Designing a minibinder against a Streptomyces discoidin domain

A site made mostly of loops poses an awkward chemical problem. Greasy side chains lie beside charged groups and exposed backbone, and a binder has to cover the former while replacing the hydrogen bonds to water that it takes from the latter. Here a 70-residue minibinder faced such a site on a discoidin domain-containing protein from Streptomyces. All structures and outcomes below were computed, so effects on binding are plausible predictions rather than measurements.

Target sequence: MRVRPCPQSYLDTWNATGAWDRPANLARGGAASASSSEFSVVTSYRPGRAVDGDPATRWAGDWSDDQWWSVDLRGAQTVGRVVLDWEAAHAAAYRVEVSDDNRTWRTVWQTTSGRGGLETAAFTPTTARYVRVHGTERATRYGYSLREVAVHAR

Starting binder: QLDVKDPATRRRIIDDFAAGLAGPPYGYPAKVLEPVLKLDRDDPKVKALLDAVAQSADPDVRAFVKKVRQ

Structure prediction before any mutation:
């Protein structure tokens, strides 16, 4: 009988092997923005924490359903896959959106069945400069929290 | 449910936030923390808390303290 990896073991391997960068991660070190952020006395949970390549850091937003996180890829790129590492405070419903100008957005993928942890949004490749994760319904009473977001051409 | 106009709610949030100086930190949205800390900014305990947090190694935490004190 095949042994199936548990989700946490798989996520640990994913992070340890540099899988976020294979194929090339267009979001790594990009200029991230968000609708909101959390703070503690020792750290901010600013949007850049989701593109810094550090699985111990995260973005965390306001405690409301309509919140977003976005990255400027710094130029037009082919985008076809977005990989998300959600914390326990995840979106039950969210969209992956793209934009050329950070003003007009189109939905390339969406779900109403978000489960937290590692989730992959795969869609027909398209040209875009900006990628946004736009939550519409929280799974918990807390704000959305993303440890890492990777953007791939395919 | 967070009513920041309720002084008891503000005190609980301030105490939870401050406890991270000596133990595991608890995060709050900036939109909750900012009015809570601003409303009680003249309280000696809040002033001492903000002095301590202004020394954070994280520049975003330091910038947040500046914003609260404006």
């Amino acid at each position: 009988m095949r042994v199936r990896p548990c989700p946490q073991s798989y996520l640990d391997t994913w992070n340890a092997t540099g899988a976020w960068d294979r194929p090339a991660n267009l979001a790594r070190g990009g200029a991230a923005s968000a609708s909101s952020s959390e703070f503690s006395v020792v750290t901010s949970y600013r949007p850049g924490r989701a593109v810094d390549g550090d699985p111990a850091t995260r973005w965390a937003g306001d405690w409301s359903d309509d919140q977003w996180w976005s990255v400027d890829l710094r130029g037009a790129q082919t985008v076809g896959r977005v990989v998300l590492d959600w914390e326990a405070a995840h979106a039950a419903a969210y969209r992956v959106e793209v934009s050329d100008d950070n003003r007009t957005w189109r939905t390339v993928w969406q779900t109403t069945s978000g489960r937290g942890g590692l989730e992959t949004a795969a869609f027909t490749p398209t040209t875009a400069r900006y990628v946004r994760v736009h939550g519409t319904e929280r799974a918990t009473r807390y704000g959305y929290s993303l440890r890492e977001v990777a953007v791939h051409a395919r | 449910q967070l009513d920041v106009k309720d002084p008891a709610t503000r005190r609980r949030i301030i105490d939870d936030f401050a406890a991270g100086l000596a133990g595991p930190p608890y995060g709050y949205p900036a939109k909750v923390l900012e009015p809570v800390l601003k409303l009680d900014r003249d309280d000696p305990k809040v002033k001492a808390l903000l002095d301590a947090v202004a020394q954070s190694a994280d520049p975003d935490v330091r910038a947040f303290v500046k914003k609260v004190r404006q």

The starting design met the target with its helices and connecting loops, and its loop residue Y28 hydrogen-bonded backbone to backbone with target F39. Each mutant was made from the best design so far and compared with it. Mutations always refer to the binder, and target residues are marked as such.

G20S with V61I ranked far lower, and no reliable complex was predicted. G20, in helix 1, had grazed target V41 and V42, while V61, in helix 4, had rested on target T43. Both mutations added bulk, so crowding was a possible cause, but neither could be blamed individually.

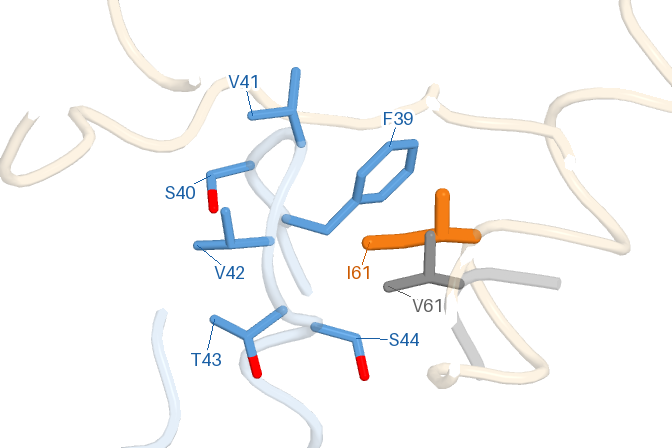
V61I beside target F39 through S44, with the old side chain in gray, the new one in orange and target residues in blue. Only one of the repeated predictions is pictured each time, with dashes for its possible hydrogen bonds; a bond that most other predictions lack is treated as absent in the text.

P25Q ranked lower. The loop proline had leaned on target V42, and the glutamine exchanged this for a backbone hydrogen bond to target Y45. That bond apparently did not repay the loss of a nonpolar contact and of proline's restraint on the loop.

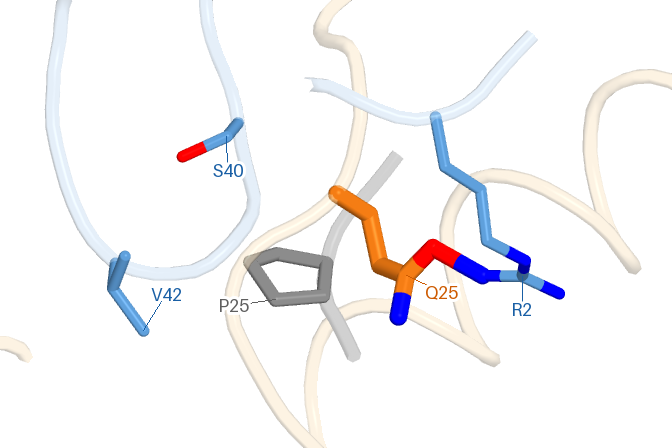
P25Q with target R2, S40 and V42.

The mutant carrying F17L and G27A ranked far lower, with no dependable pose. F17, in helix 1, had covered target S40 and V41, and loop residue G27 had lain lightly against target E38, F39, S40, Y45 and W63. A smaller hydrophobe at 17 or a new methyl at 27 could have disturbed the fit, and the pair left the question open.

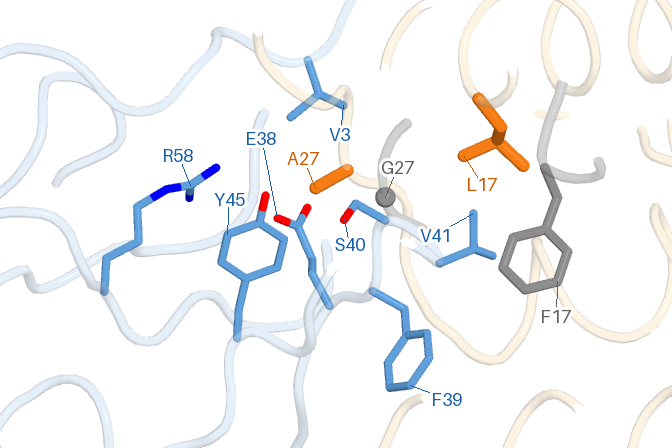
G27A and F17L near target E38 through V41 and Y45.

D58I ranked far lower and could not be placed confidently. From the loop before helix 4, the aspartate had hydrogen-bonded to target T43 and the backbone of target S44, and formed salt bridges with target R46 and R49. Isoleucine could supply none of that polar chemistry, which probably explained the drop.

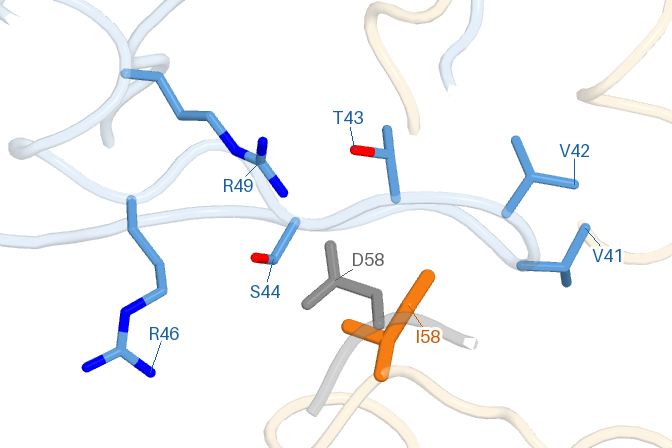
D58I with target T43, S44, R46 and R49.

Y26M with L33V ranked higher and became the best design so far. Loop residue Y26 had only brushed target F39 and S40, whereas methionine settled against target W63 and Y142. In helix 2, the shorter V33 drew back from target F39, which leucine had covered. Elsewhere, binder D60 gained a salt bridge with target R49, though binder D58 lost its bond to the target S44 backbone. A flexible thioether suits aromatic rings, making M26 an appealing explanation, but it was never tested alone.

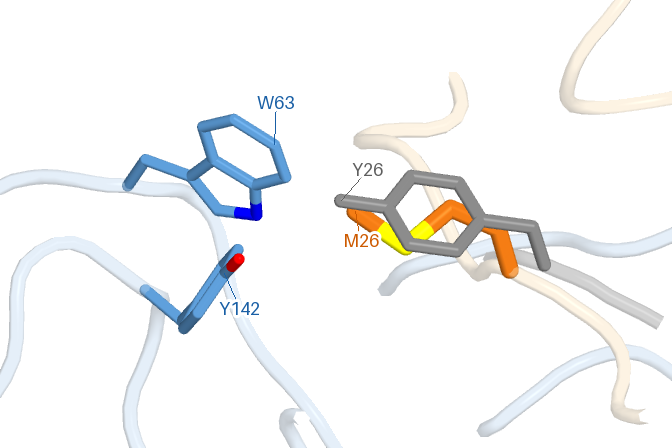
Y26M with target W63 and Y142.

K31R ranked far lower, although it kept the positive charge. The helix 2 lysine had lain against target D62 and formed a salt bridge with it. Arginine instead hydrogen-bonded to the backbone of target W63, and the binder shifted, losing the contacts of its L2, F17 and P25 with target W63, S40 and V42, respectively. The broader guanidinium group seemed to favor a different geometry at the expense of packing elsewhere.

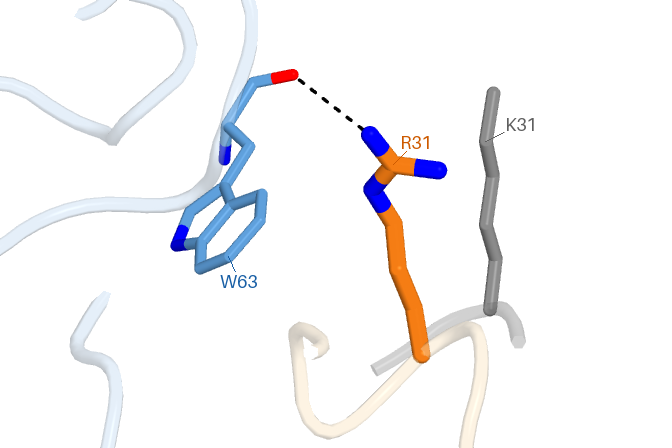
K31R beside target W63, with the old binder laid onto the new pose.

Together, Q1R and D58L ranked far lower. The N-terminal glutamine had rested on target W63, while arginine merely skimmed target R141. Leucine at 58 still touched target T43 but gave up the hydrogen bond to it and the salt bridge with target R49. This echoed D58I, although Q1R may have shared responsibility.

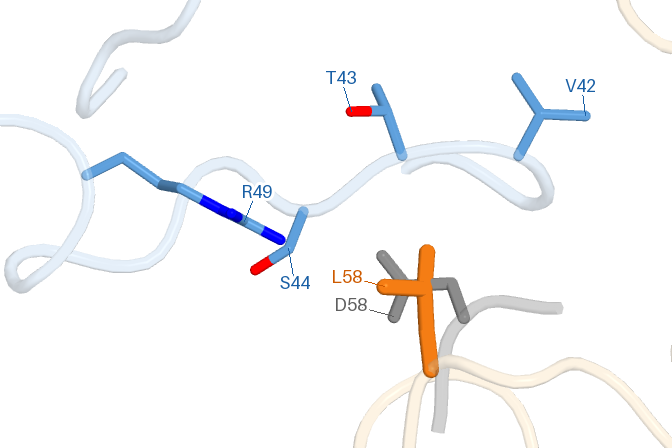
D58L with target V42, T43, S44 and R49.

G20R with V61L also ranked far lower, leaving the binder's placement uncertain. V61 had by then nestled against target F39, V42 and T43, and G20 still lay just within reach of target V41 and V42. Enlarging these positions together had again gone badly, consistent with limited room at one or both.

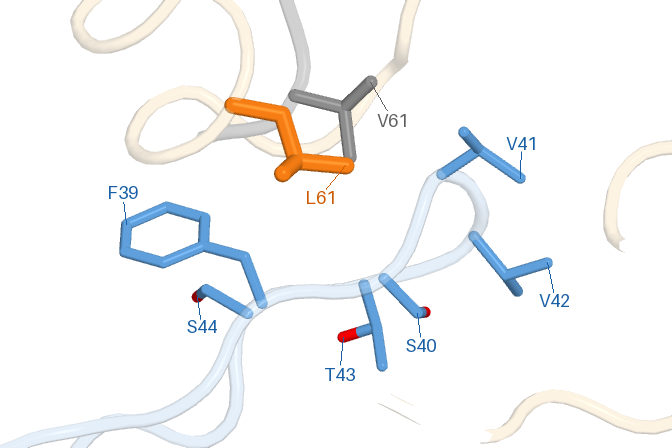
V61L beside target F39 through S44.

V53P ranked lower. This helix 3 position stayed against target V41, but binder D58 and V61 lost their packing with target T43 and V42, respectively. Proline lacks the amide hydrogen that a helix uses, so it may have distorted the support for those residues.

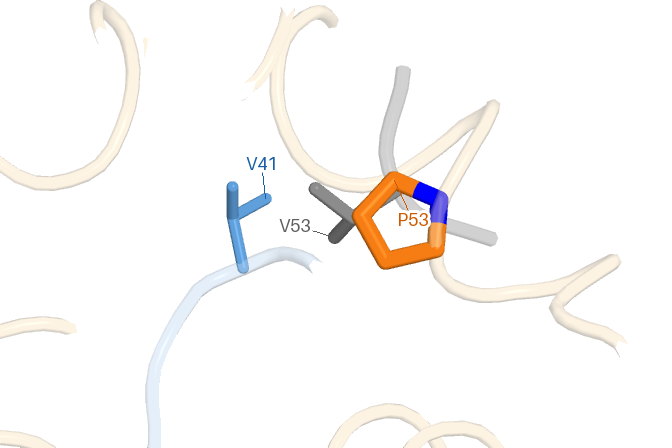
V53P with target V41.

A lower rank followed F17E. The phenylalanine had spanned target F39, S40 and V41. Glutamate kept touching the latter two and hydrogen-bonded to the V41 backbone, but lost F39, while binder L21 also came away from target V41. Placing a charge against this greasy patch probably cost more than the hydrogen bond returned.

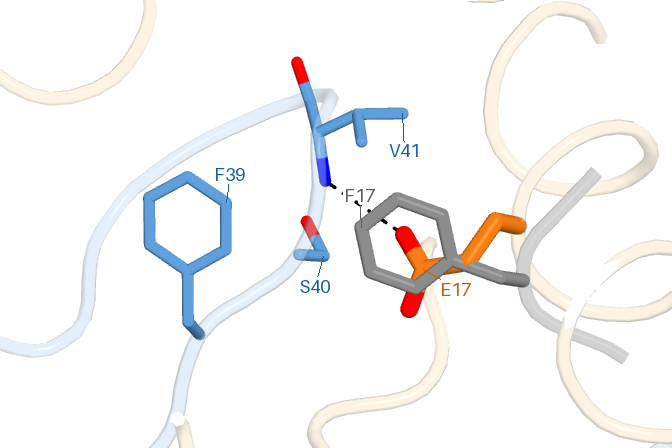
F17E with target F39, S40 and V41.

G27S ranked higher and was carried forward. Where glycine had made only glancing contacts, serine hydrogen-bonded to target E38 and fitted against both E38 and target Y45. It also bonded to the backbone of target M1, while binder P24 and P25 made backbone hydrogen bonds with target R2 and V3. A small hydroxyl side chain appeared well suited to this gap beside a carboxylate. The result also showed that the earlier F17L and G27A outcome did not mean glycine was required.

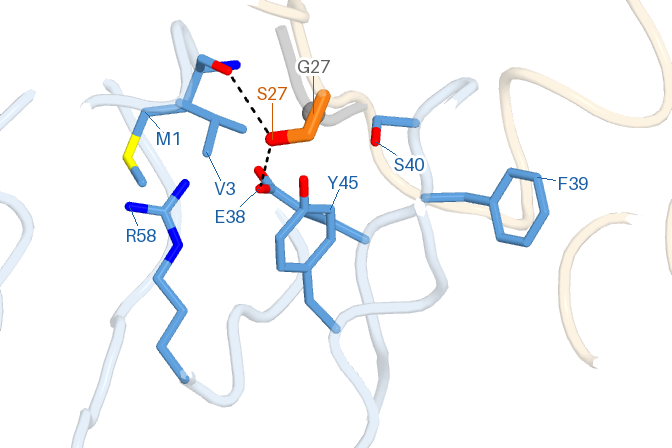
G27S with target M1, V3, E38, S40 and Y45.

With F64L the design ranked higher again, and this mutant became the best design so far. Leucine in helix 4 lay against target F39, as phenylalanine had. Binder A30 and D60 now reached F39 too, and binder S27 reached target S40, suggesting that the smaller side chain let its neighbors close in. Backbone pairing with target M1 and V3 disappeared, so those bonds seemed dispensable.

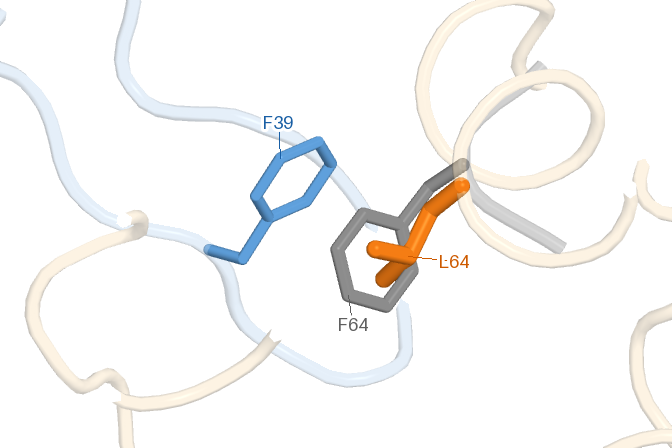
F64L with target F39.

L49K with D60N ranked far lower and yielded no trustworthy complex. L49, in helix 3, had scarcely reached target V41. D60, in helix 4, had lain against target F39, S44 and R46, hydrogen-bonding to S44 and forming a salt bridge with R46. Asparagine removed the charge behind that bridge, but lysine might equally have disturbed the binder's own hydrophobic packing.

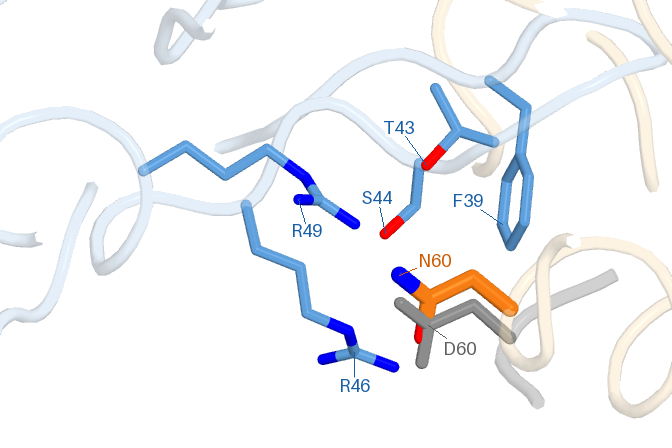
D60N with target F39, T43, S44, R46 and R49, the mutant laid onto the earlier design's pose.

S27H ranked far lower, with no convincing pose. Serine had sat among target E38, S40 and Y45, hydrogen-bonded to E38. Histidine can also form hydrogen bonds, but its ring was probably too large for a space that had accommodated glycine and serine.

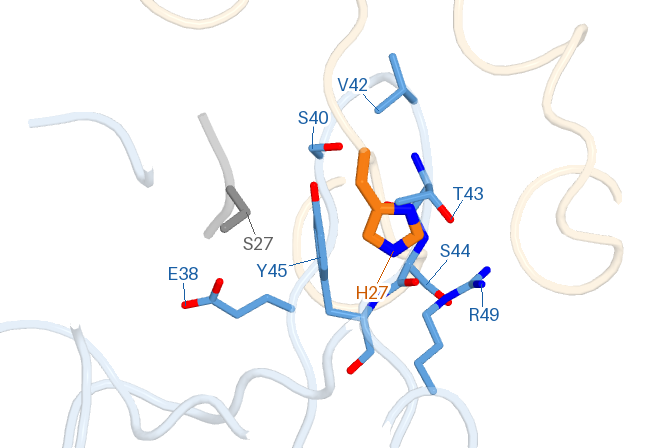
S27H with target E38, S40 and Y45, the mutant laid onto the earlier design's pose.

L2E ranked far lower, and the prediction no longer settled on a reliable arrangement. The leucine, near the binder's N-terminus, had rested on target W63. A carboxylate is a poor partner for the face of an indole ring, although that lost contact alone hardly explained so large a fall.

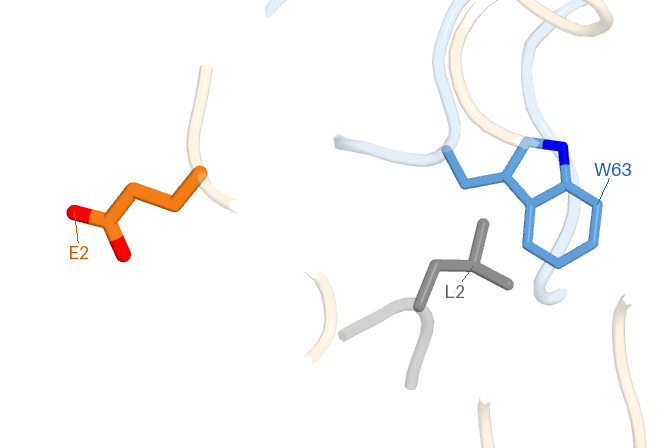
L2E with target W63, the mutant laid onto the earlier design's pose.

P29F with V61L ranked far lower, again without a credible pose. Loop residue P29 had fitted against target D62 and W63, and V61 against target V42 and T43. Phenylalanine added bulk and removed a backbone restraint. Every mutant that enlarged V61 had fared badly, but each carried another mutation, so the evidence against enlargement remained circumstantial.

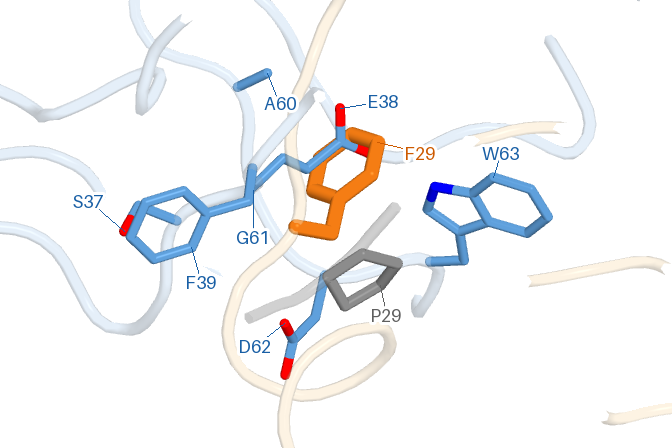
P29F with target E38, F39, D62 and W63, the mutant laid onto the earlier design's pose.

The best design overall carried Y26M, G27S, L33V and F64L. It ranked far higher than the start, and its interface was predicted with confidence.

Final binder: QLDVKDPATRRRIIDDFAAGLAGPPMSYPAKVVEPVLKLDRDDPKVKALLDAVAQSADPDVRALVKKVRQ

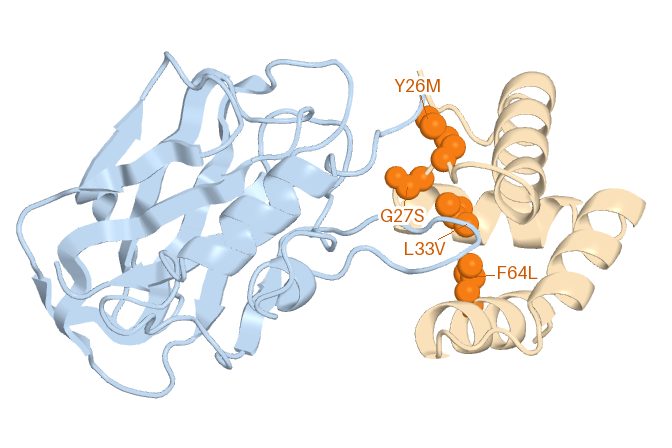
The whole final complex, with the target in pale blue, the binder in pale orange and side chains that differ from the start as orange spheres.

For this target, the predictions favored a close nonpolar cover over its F39, V41 and V42. Binder F17, L21, P25, V33, V61 and L64 supplied it, with phenylalanine preferred to glutamate at 17, proline to glutamine at 25, and leucine to phenylalanine at 64. Target W63 was met by binder L2, M26, Y28 and P29, with M26 extending to target Y142. Binder Y28 and A30 held backbone hydrogen bonds to target F39 and S37.

Around that cover, the predictions favored closely matched polar partners: a small serine at 27 for target E38, lysine at 31 for target D62, and aspartate at 58 for target T43 and R49. Aspartate at 60 paired with target S44 and R46, though its importance was never isolated. The predictions argued against acidic residues at 2 and 17, a ring at 27, arginine at 31, proline at 53 and a hydrophobe at 58, and more tentatively against extra bulk at 20, 29 and 61.